Engineer: A tryptophan sits in a loop of this site, next to a lysine and just before a helix bearing nonpolar side chains. The target is a helix-turn-helix transcriptional regulator from Lactobacillaceae.

Its sequence is: MPNCTSATAQRCPATQLLQAISGKWKAVILYRFTQQSEWHFGALNASISPCPTRMLARQLAALCADGFIQKRILSNQPLATIYRLTARGETLVPVIQAIAATQESELNI

The starting design, a two-helix minibinder of 63 residues, is: SLIERLRRQNEDQRGAVEDMEKELREIKDPKERERFIELLRLEKAIQALIRRALRRELREAAQ

This is the structural model for those sequences.
């Protein structure tokens, strides 16, 4: 972990990173985006099937608000919505991949 | 403060892991359970990173 000994929380990259990826289902959702940069809502929900649809929608809205993904409506009848990584969101890919590759024993859990 | 932010992040992440553990109890299919356990492992890894960062900051503040 980078050391933030003399910086404020807002200037510390490690703290900002942890804030961006922590939260209910957020990291799992971002992990799917490391595998495929665009997702239809239904396909994404199926790929993490125990996640309730309402929770997925909530977390996608939060990721959009933070600027990591963007929503595009392809059709309104029937509703077809896709989500994709932004340039800002692409910066999270190597971080999420590294965390996913780490064994729990290496993190002292 | 950084410590206060990390404490809130730690509480939020603990809740996320607990919610996923509750959902795991309802999954019956063995292959679906295995896939979900892998995702839960990711959330636990993030929990450990937050805990480590918090412990480090508390230790340094005590100096």
């Amino acid at each position: 972990m980078p050391n933030c000994t003399s910086a404020t929380a807002q200037r510390c990259p490690a703290t900002q990173l942890l804030q961006a990826i922590s939260g209910k289902w957020k990291a799992v959702i971002l992990y799917r985006f490391t595998q495929q940069s665009e997702w239809h809502f239904g396909a994404l929900n199926a790929s993490i099937s125990p996640c309730p649809t309402r929770m997925l929608a909530r977390q996608l809205a939060a990721l959009c608000a933070d600027g990591f993904i963007q929503k595009r409506i392809l059709s309104n009848q029937p509703l077809a919505t896709i989500y994709r990584l932004t340039a800002r969101g692409e910066t999270l890919v190597p971080v999420i991949q590294a965390i996913a590759a780490t064994q729990e024993s290496e993190l002292n859990i | 403060s950084l410590i206060e932010r990390l404490r809130r992040q730690n509480e939020d992440q603990r809740g996320a892991v607990e919610d996923m553990e509750k959902e795991l109890r309802e999954i019956k299919d063995p292959k679906e359970r295995e896939r979900f356990i892998e995702l839960l492992r990711l959330e636990k890894a993030i929990q450990a990173l937050i805990r480590r960062a918090l412990r480090r900051e508390l230790r340094e503040a005590a100096q």

How do they meet?

Analyst: Every structure and binding outcome here is computed, with nothing measured experimentally. That tryptophan, target W25, lies against binder M20 and F36. The binder's first helix runs past target T15, Q19 and K24, while its second covers target A27, V28, I99 and L107.

Engineer: Each candidate is compared with the best design so far, the parent sequence. What does L2→I do, at the start of the first helix?

Analyst: It is predicted to be neutral. Leucine touches target A9 and T15, whereas isoleucine keeps only T15, and binder E43 loses its hydrogen bond to the backbone of target V28. The replacement is not kept.

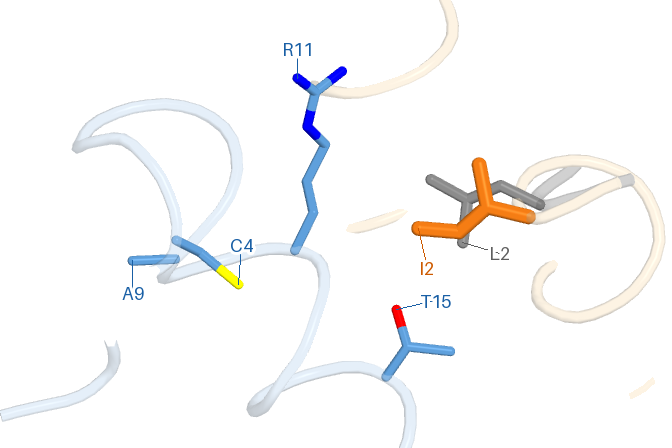
L2→I near target A9 and T15, with the old side chain gray, the new one orange and target residues blue. In every panel, a dashed line is a polar contact in that particular model; a bond that most other predictions lack is treated as absent in the text.

Engineer: And K44→R, in the second helix?

Analyst: That candidate ranks level with the parent sequence, which stays. Lysine only grazes target E104, and arginine rests against it more fully. Both are positive, so the chemistry probably changes little.

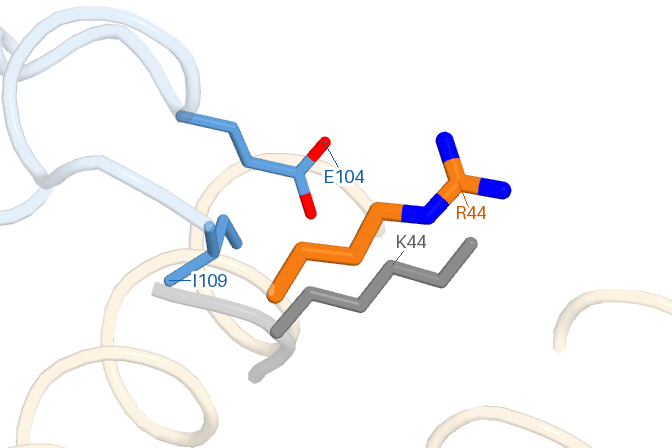
K44→R beside target E104 and I109.

Engineer: What about A16→L, midway along the first helix?

Analyst: Predicted binding is essentially unchanged, so alanine stays. Either side chain lies against target K24. Binder L42 gains contact with target V28 while binder E43 loses its hydrogen bond there. The extra bulk seems tolerated but unrewarded.

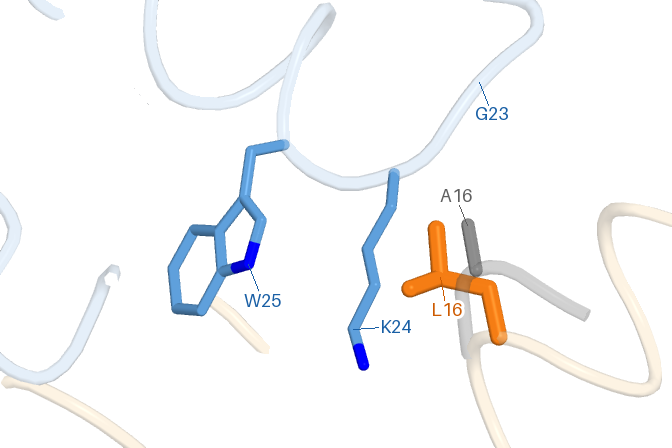
A16→L with target G23, K24 and W25.

Engineer: E57→D shortens an acid late in the second helix. How does it fare?

Analyst: It is predicted to be neutral and is set aside. Glutamate just brushes target C4, and the aspartate candidate's placement is too uncertain to interpret.

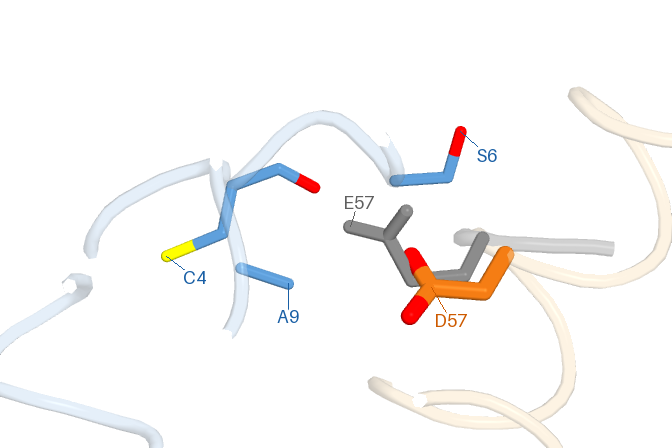
E57→D near target C4, S6 and A9.

Engineer: What happens with R41→E, a charge reversal in the second helix?

Analyst: The ranking hardly moves, and arginine remains. Its hydrogen bonds to the backbone of target A100 and T102 disappear, and glutamate finds no lasting partner. Binder E43 also loses its bond to target V28, but binder R51 gains a salt bridge with target E104, which may compensate.

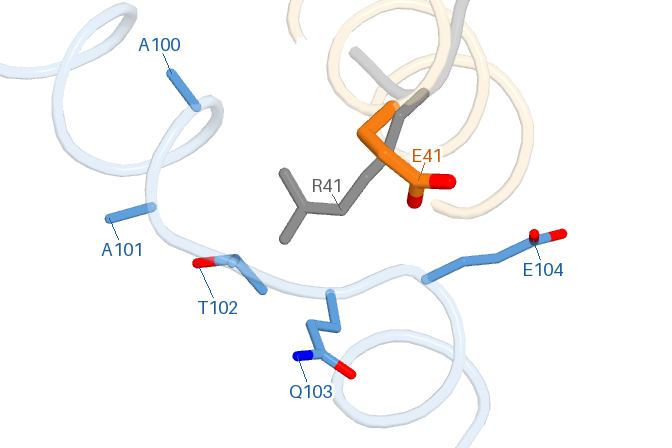
R41→E alongside target A100 through E104.

Engineer: And R56→L, toward the end of that helix?

Analyst: This replacement is also predicted to be neutral and is not adopted. Arginine forms a hydrogen bond with target N3. A leucine side chain cannot, but the model gives no reliable picture of what it does instead.

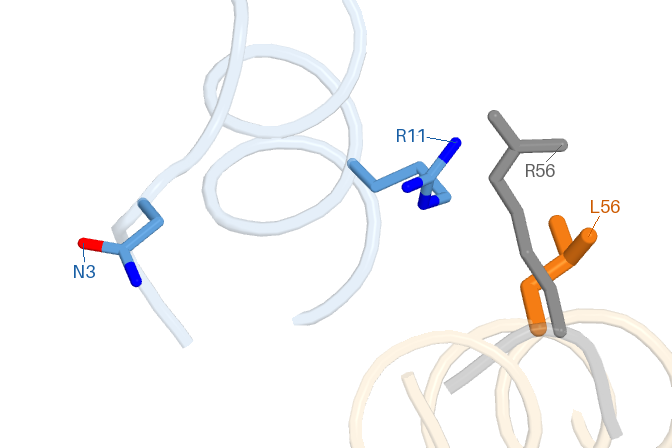
R56→L near target N3 and R11.

Engineer: L39→F puts an aromatic ring in the second helix. What follows?

Analyst: It is predicted to improve binding greatly, and this candidate becomes the parent sequence. Leucine touches target V28 and I48; phenylalanine keeps both and reaches W25 too. The larger, flat side chain plausibly fills this nonpolar patch more completely.

Its neighbours adjust as well. Binder R35 gains a hydrogen bond to the backbone of target S49, binder L42 meets target V28, and binder E43 moves its hydrogen bond from the backbone of target V28 to that of W25.

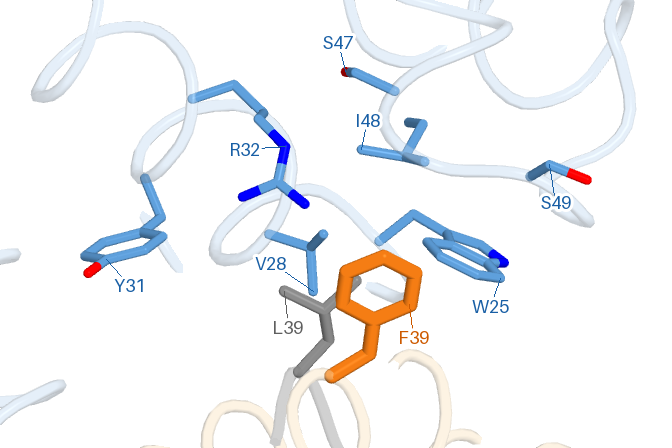
L39→F among target W25, V28 and I48.

Engineer: With F39 in place, what does L2→I do?

Analyst: It ranks higher and is carried forward. Leucine and isoleucine both touch target T15 here, so the contacts do not explain the gain. The same replacement is neutral in the starting design, which suggests that its effect depends on the rest of the binder.

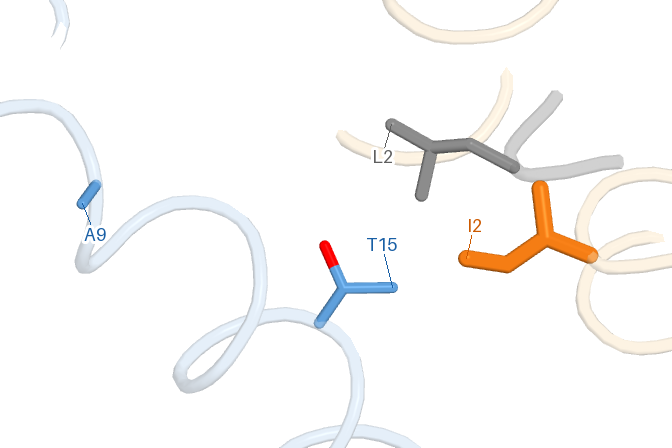
L2→I beside target A9 and T15.

Engineer: How about R41→P, within the second helix?

Analyst: That is predicted to impair binding severely and is dropped. In this parent sequence arginine leans on target Q103, while the proline candidate cannot be placed with confidence. Since glutamate is tolerated here in the starting design, the likelier cause is proline itself, which lacks the backbone hydrogen a helix needs and tends to kink it.

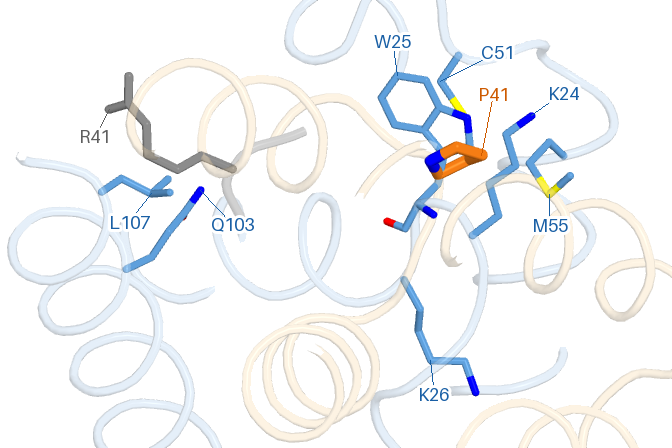
R41→P laid onto the earlier design's pose, with target residues including W25, Q103 and L107.

Engineer: Back in the first helix, what about A16→R?

Analyst: The candidate ranks lower, so alanine stays. Alanine sits against target K24, whereas arginine meets G23. Binder D19 loses its salt bridge with target K24, binder M20 leaves target W25, and binder Q9 trades contact with target Q19 for a hydrogen bond to the backbone of L18. Binder E38 does gain contact with target Y31 and a salt bridge with R32. Given that leucine is tolerated, a positive charge beside the target's lysine is a likelier culprit than bulk alone.

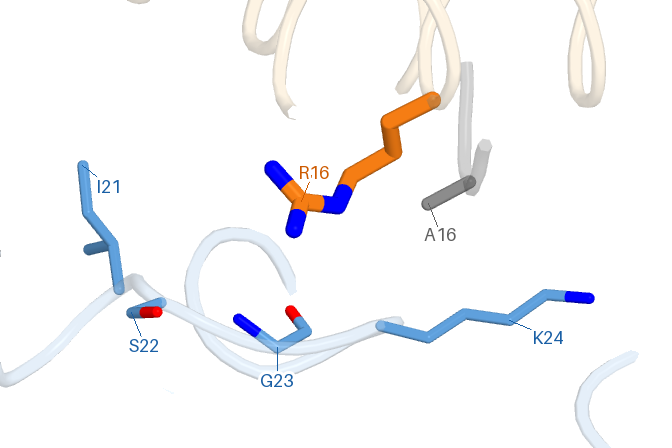
A16→R near target S22, G23 and K24.

Engineer: What is the outcome of R56→W, in the second helix?

Analyst: It is predicted to be deleterious and is not kept. Arginine now lies near target R11, a like charge, yet removing it brings no benefit, and tryptophan makes no consistent contact. With leucine neutral earlier, the bulky ring may be a poor fit, though the contacts leave the cause open.

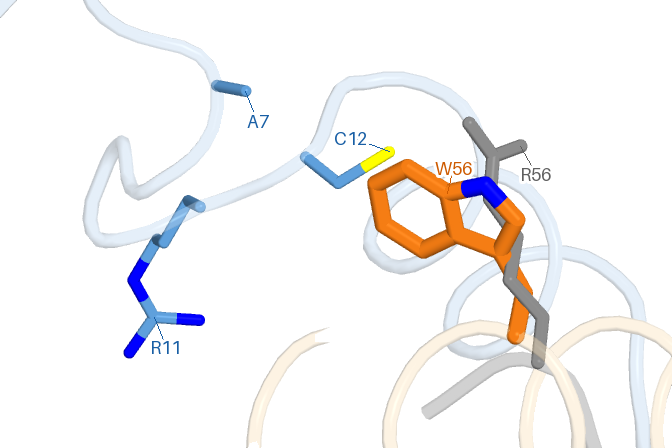
R56→W with target A7, R11 and C12.

Engineer: Q9→L + Q13→M replaces two glutamines on one face of the first helix. How does the pair rank?

Analyst: Higher, and both enter the parent sequence. Binder L9 keeps glutamine's contact with target Q19 and adds L18. Binder M13 settles against target S22 and G23, which glutamine only skims. Elsewhere, binder R5 meets target T15, and binder E57 forms a salt bridge with target R11. Nonpolar side chains may cover this stretch at less cost than amides, which must shed water, but neither replacement can be credited alone.

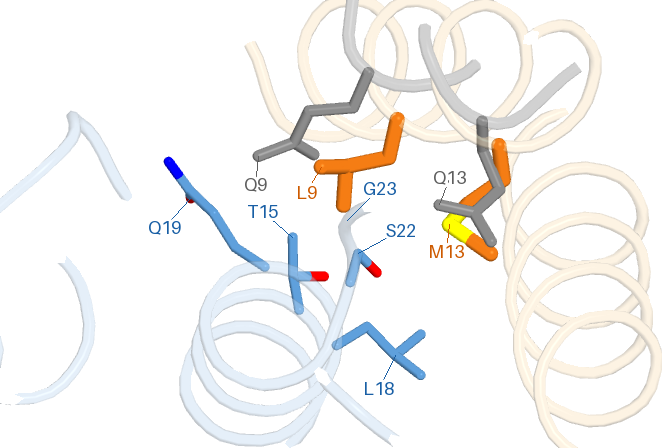
Q9→L + Q13→M along target L18, Q19, S22 and G23.

Engineer: And M13→I + E57→R, one in each helix?

Analyst: Together they are predicted to be strongly deleterious, and neither is kept. Isoleucine loses target S22 and scarcely reaches G23. Arginine forfeits the salt bridge with target R11 and holds no stable contact. Binder L6, M20 and E43 also lose their packing against target T15, W25 and V28, respectively. Shorter reach, charge repulsion or both could be responsible.

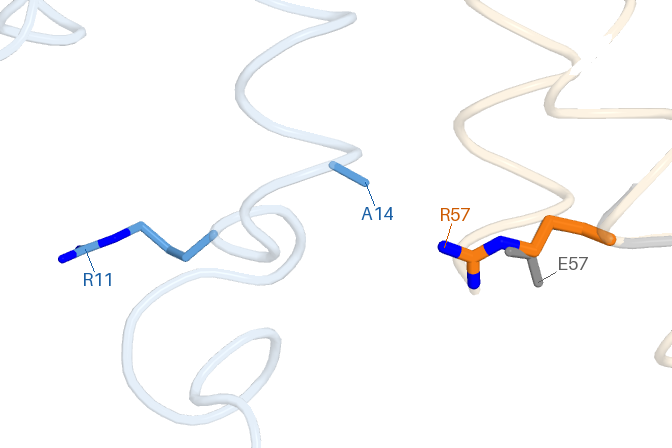
E57→R near target R11 and A14.

Engineer: What about R35→L + F36→L, early in the second helix?

Analyst: The pair is predicted to impair binding, so the parent sequence stands. Binder L35 touches target P50 but cannot make arginine's hydrogen bond to the S49 backbone. Binder L36 only grazes target W25 and P50, where phenylalanine lies snugly. Contacts with target T15, S22 and V28 are lost elsewhere, despite new ones with P50 and L107. Either the missing bond or the missing ring may matter.

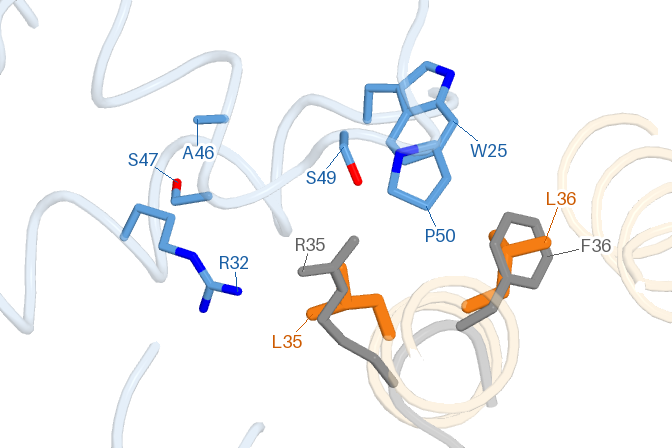
R35→L + F36→L beside target W25, S49 and P50.

Engineer: Further along that helix, how does R41→Q + I46→L do?

Analyst: It ranks lower and is discarded. Glutamine loses arginine's hydrogen bonds to the backbone of target A100 and T102, and its contact with E104. Leucine keeps target I21 and S22 but misses A27 and I99, which isoleucine reaches. Binder K44 gains a salt bridge with target E104. The neutral R41→E result casts suspicion on the shape change at position 46, but it comes from a different parent sequence and cannot settle the matter.

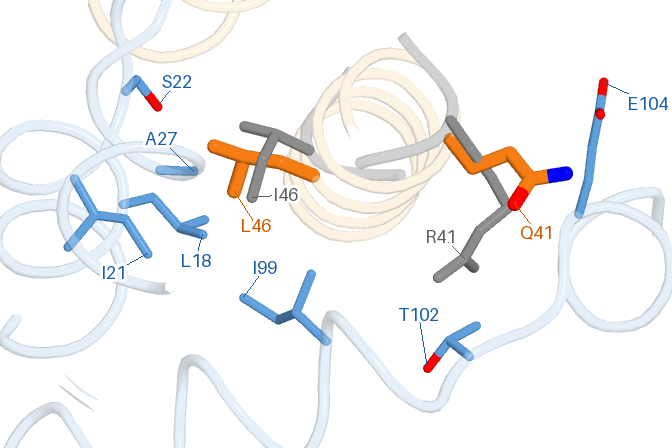
R41→Q + I46→L with target I21, S22, A27, I99, T102 and E104.

Engineer: And L6→I, early in the first helix?

Analyst: This candidate ranks far lower, so leucine stays. Leucine rests against target T15, and the isoleucine candidate has no dependable modelled arrangement. Branching next to the backbone might spoil the fit or weaken the helix, though no contacts confirm that.

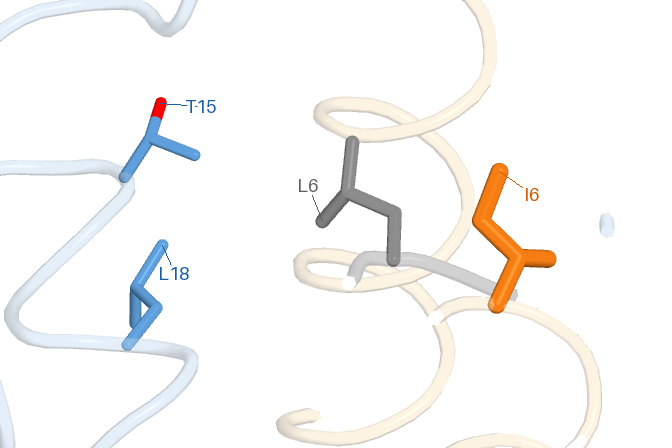
L6→I near target T15 and L18.

Engineer: Which design comes out best overall?

Analyst: The one carrying L2→I + Q9→L + Q13→M + L39→F. It ranks far higher than the starting design, and its interface is predicted with confidence.

Its sequence is: SIIERLRRLNEDMRGAVEDMEKELREIKDPKERERFIEFLRLEKAIQALIRRALRRELREAAQ

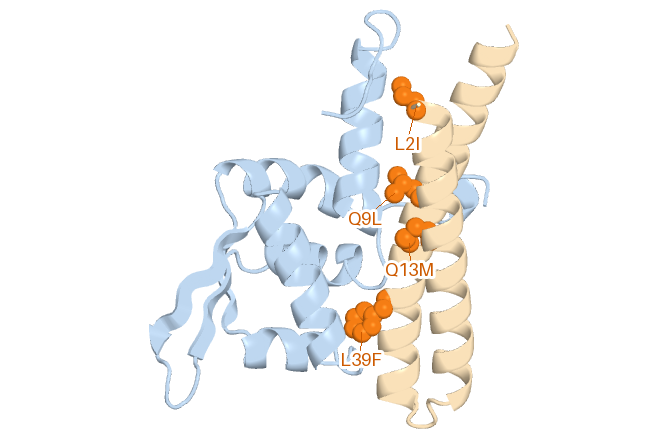
The final complex, with the target pale blue, the binder pale orange and the side chains that differ from the start as orange spheres.

Engineer: So what does this target want from a binder?

Analyst: The predictions favor a nonpolar core on the second helix. The clearest case is phenylalanine at binder position 39, spanning target W25, V28 and I48. Binder F36 adds another ring against target W25, while binder L42, I46 and L49 cover the surface around target I99.

On the first helix, they favor leucine at 6, the nonpolar pair L9 and M13, and an uncharged residue at 16, where binder D19 and E23 form salt bridges with nearby target K24. Isoleucine at 2 is favored once F39 is present, for no evident reason. Around the edges, the best design pairs binder E57 with target R11 and bonds binder R35, R41 and E43 to the target's backbone.

The replacements to avoid, by these predictions, are proline at 41, isoleucine at 6, arginine at 16 and tryptophan at 56. The same goes for M13→I + E57→R, R35→L + F36→L and R41→Q + I46→L, each judged only as a pair. Even leucine and isoleucine can rank far apart here, so a nonpolar side chain also needs a shape that suits its position.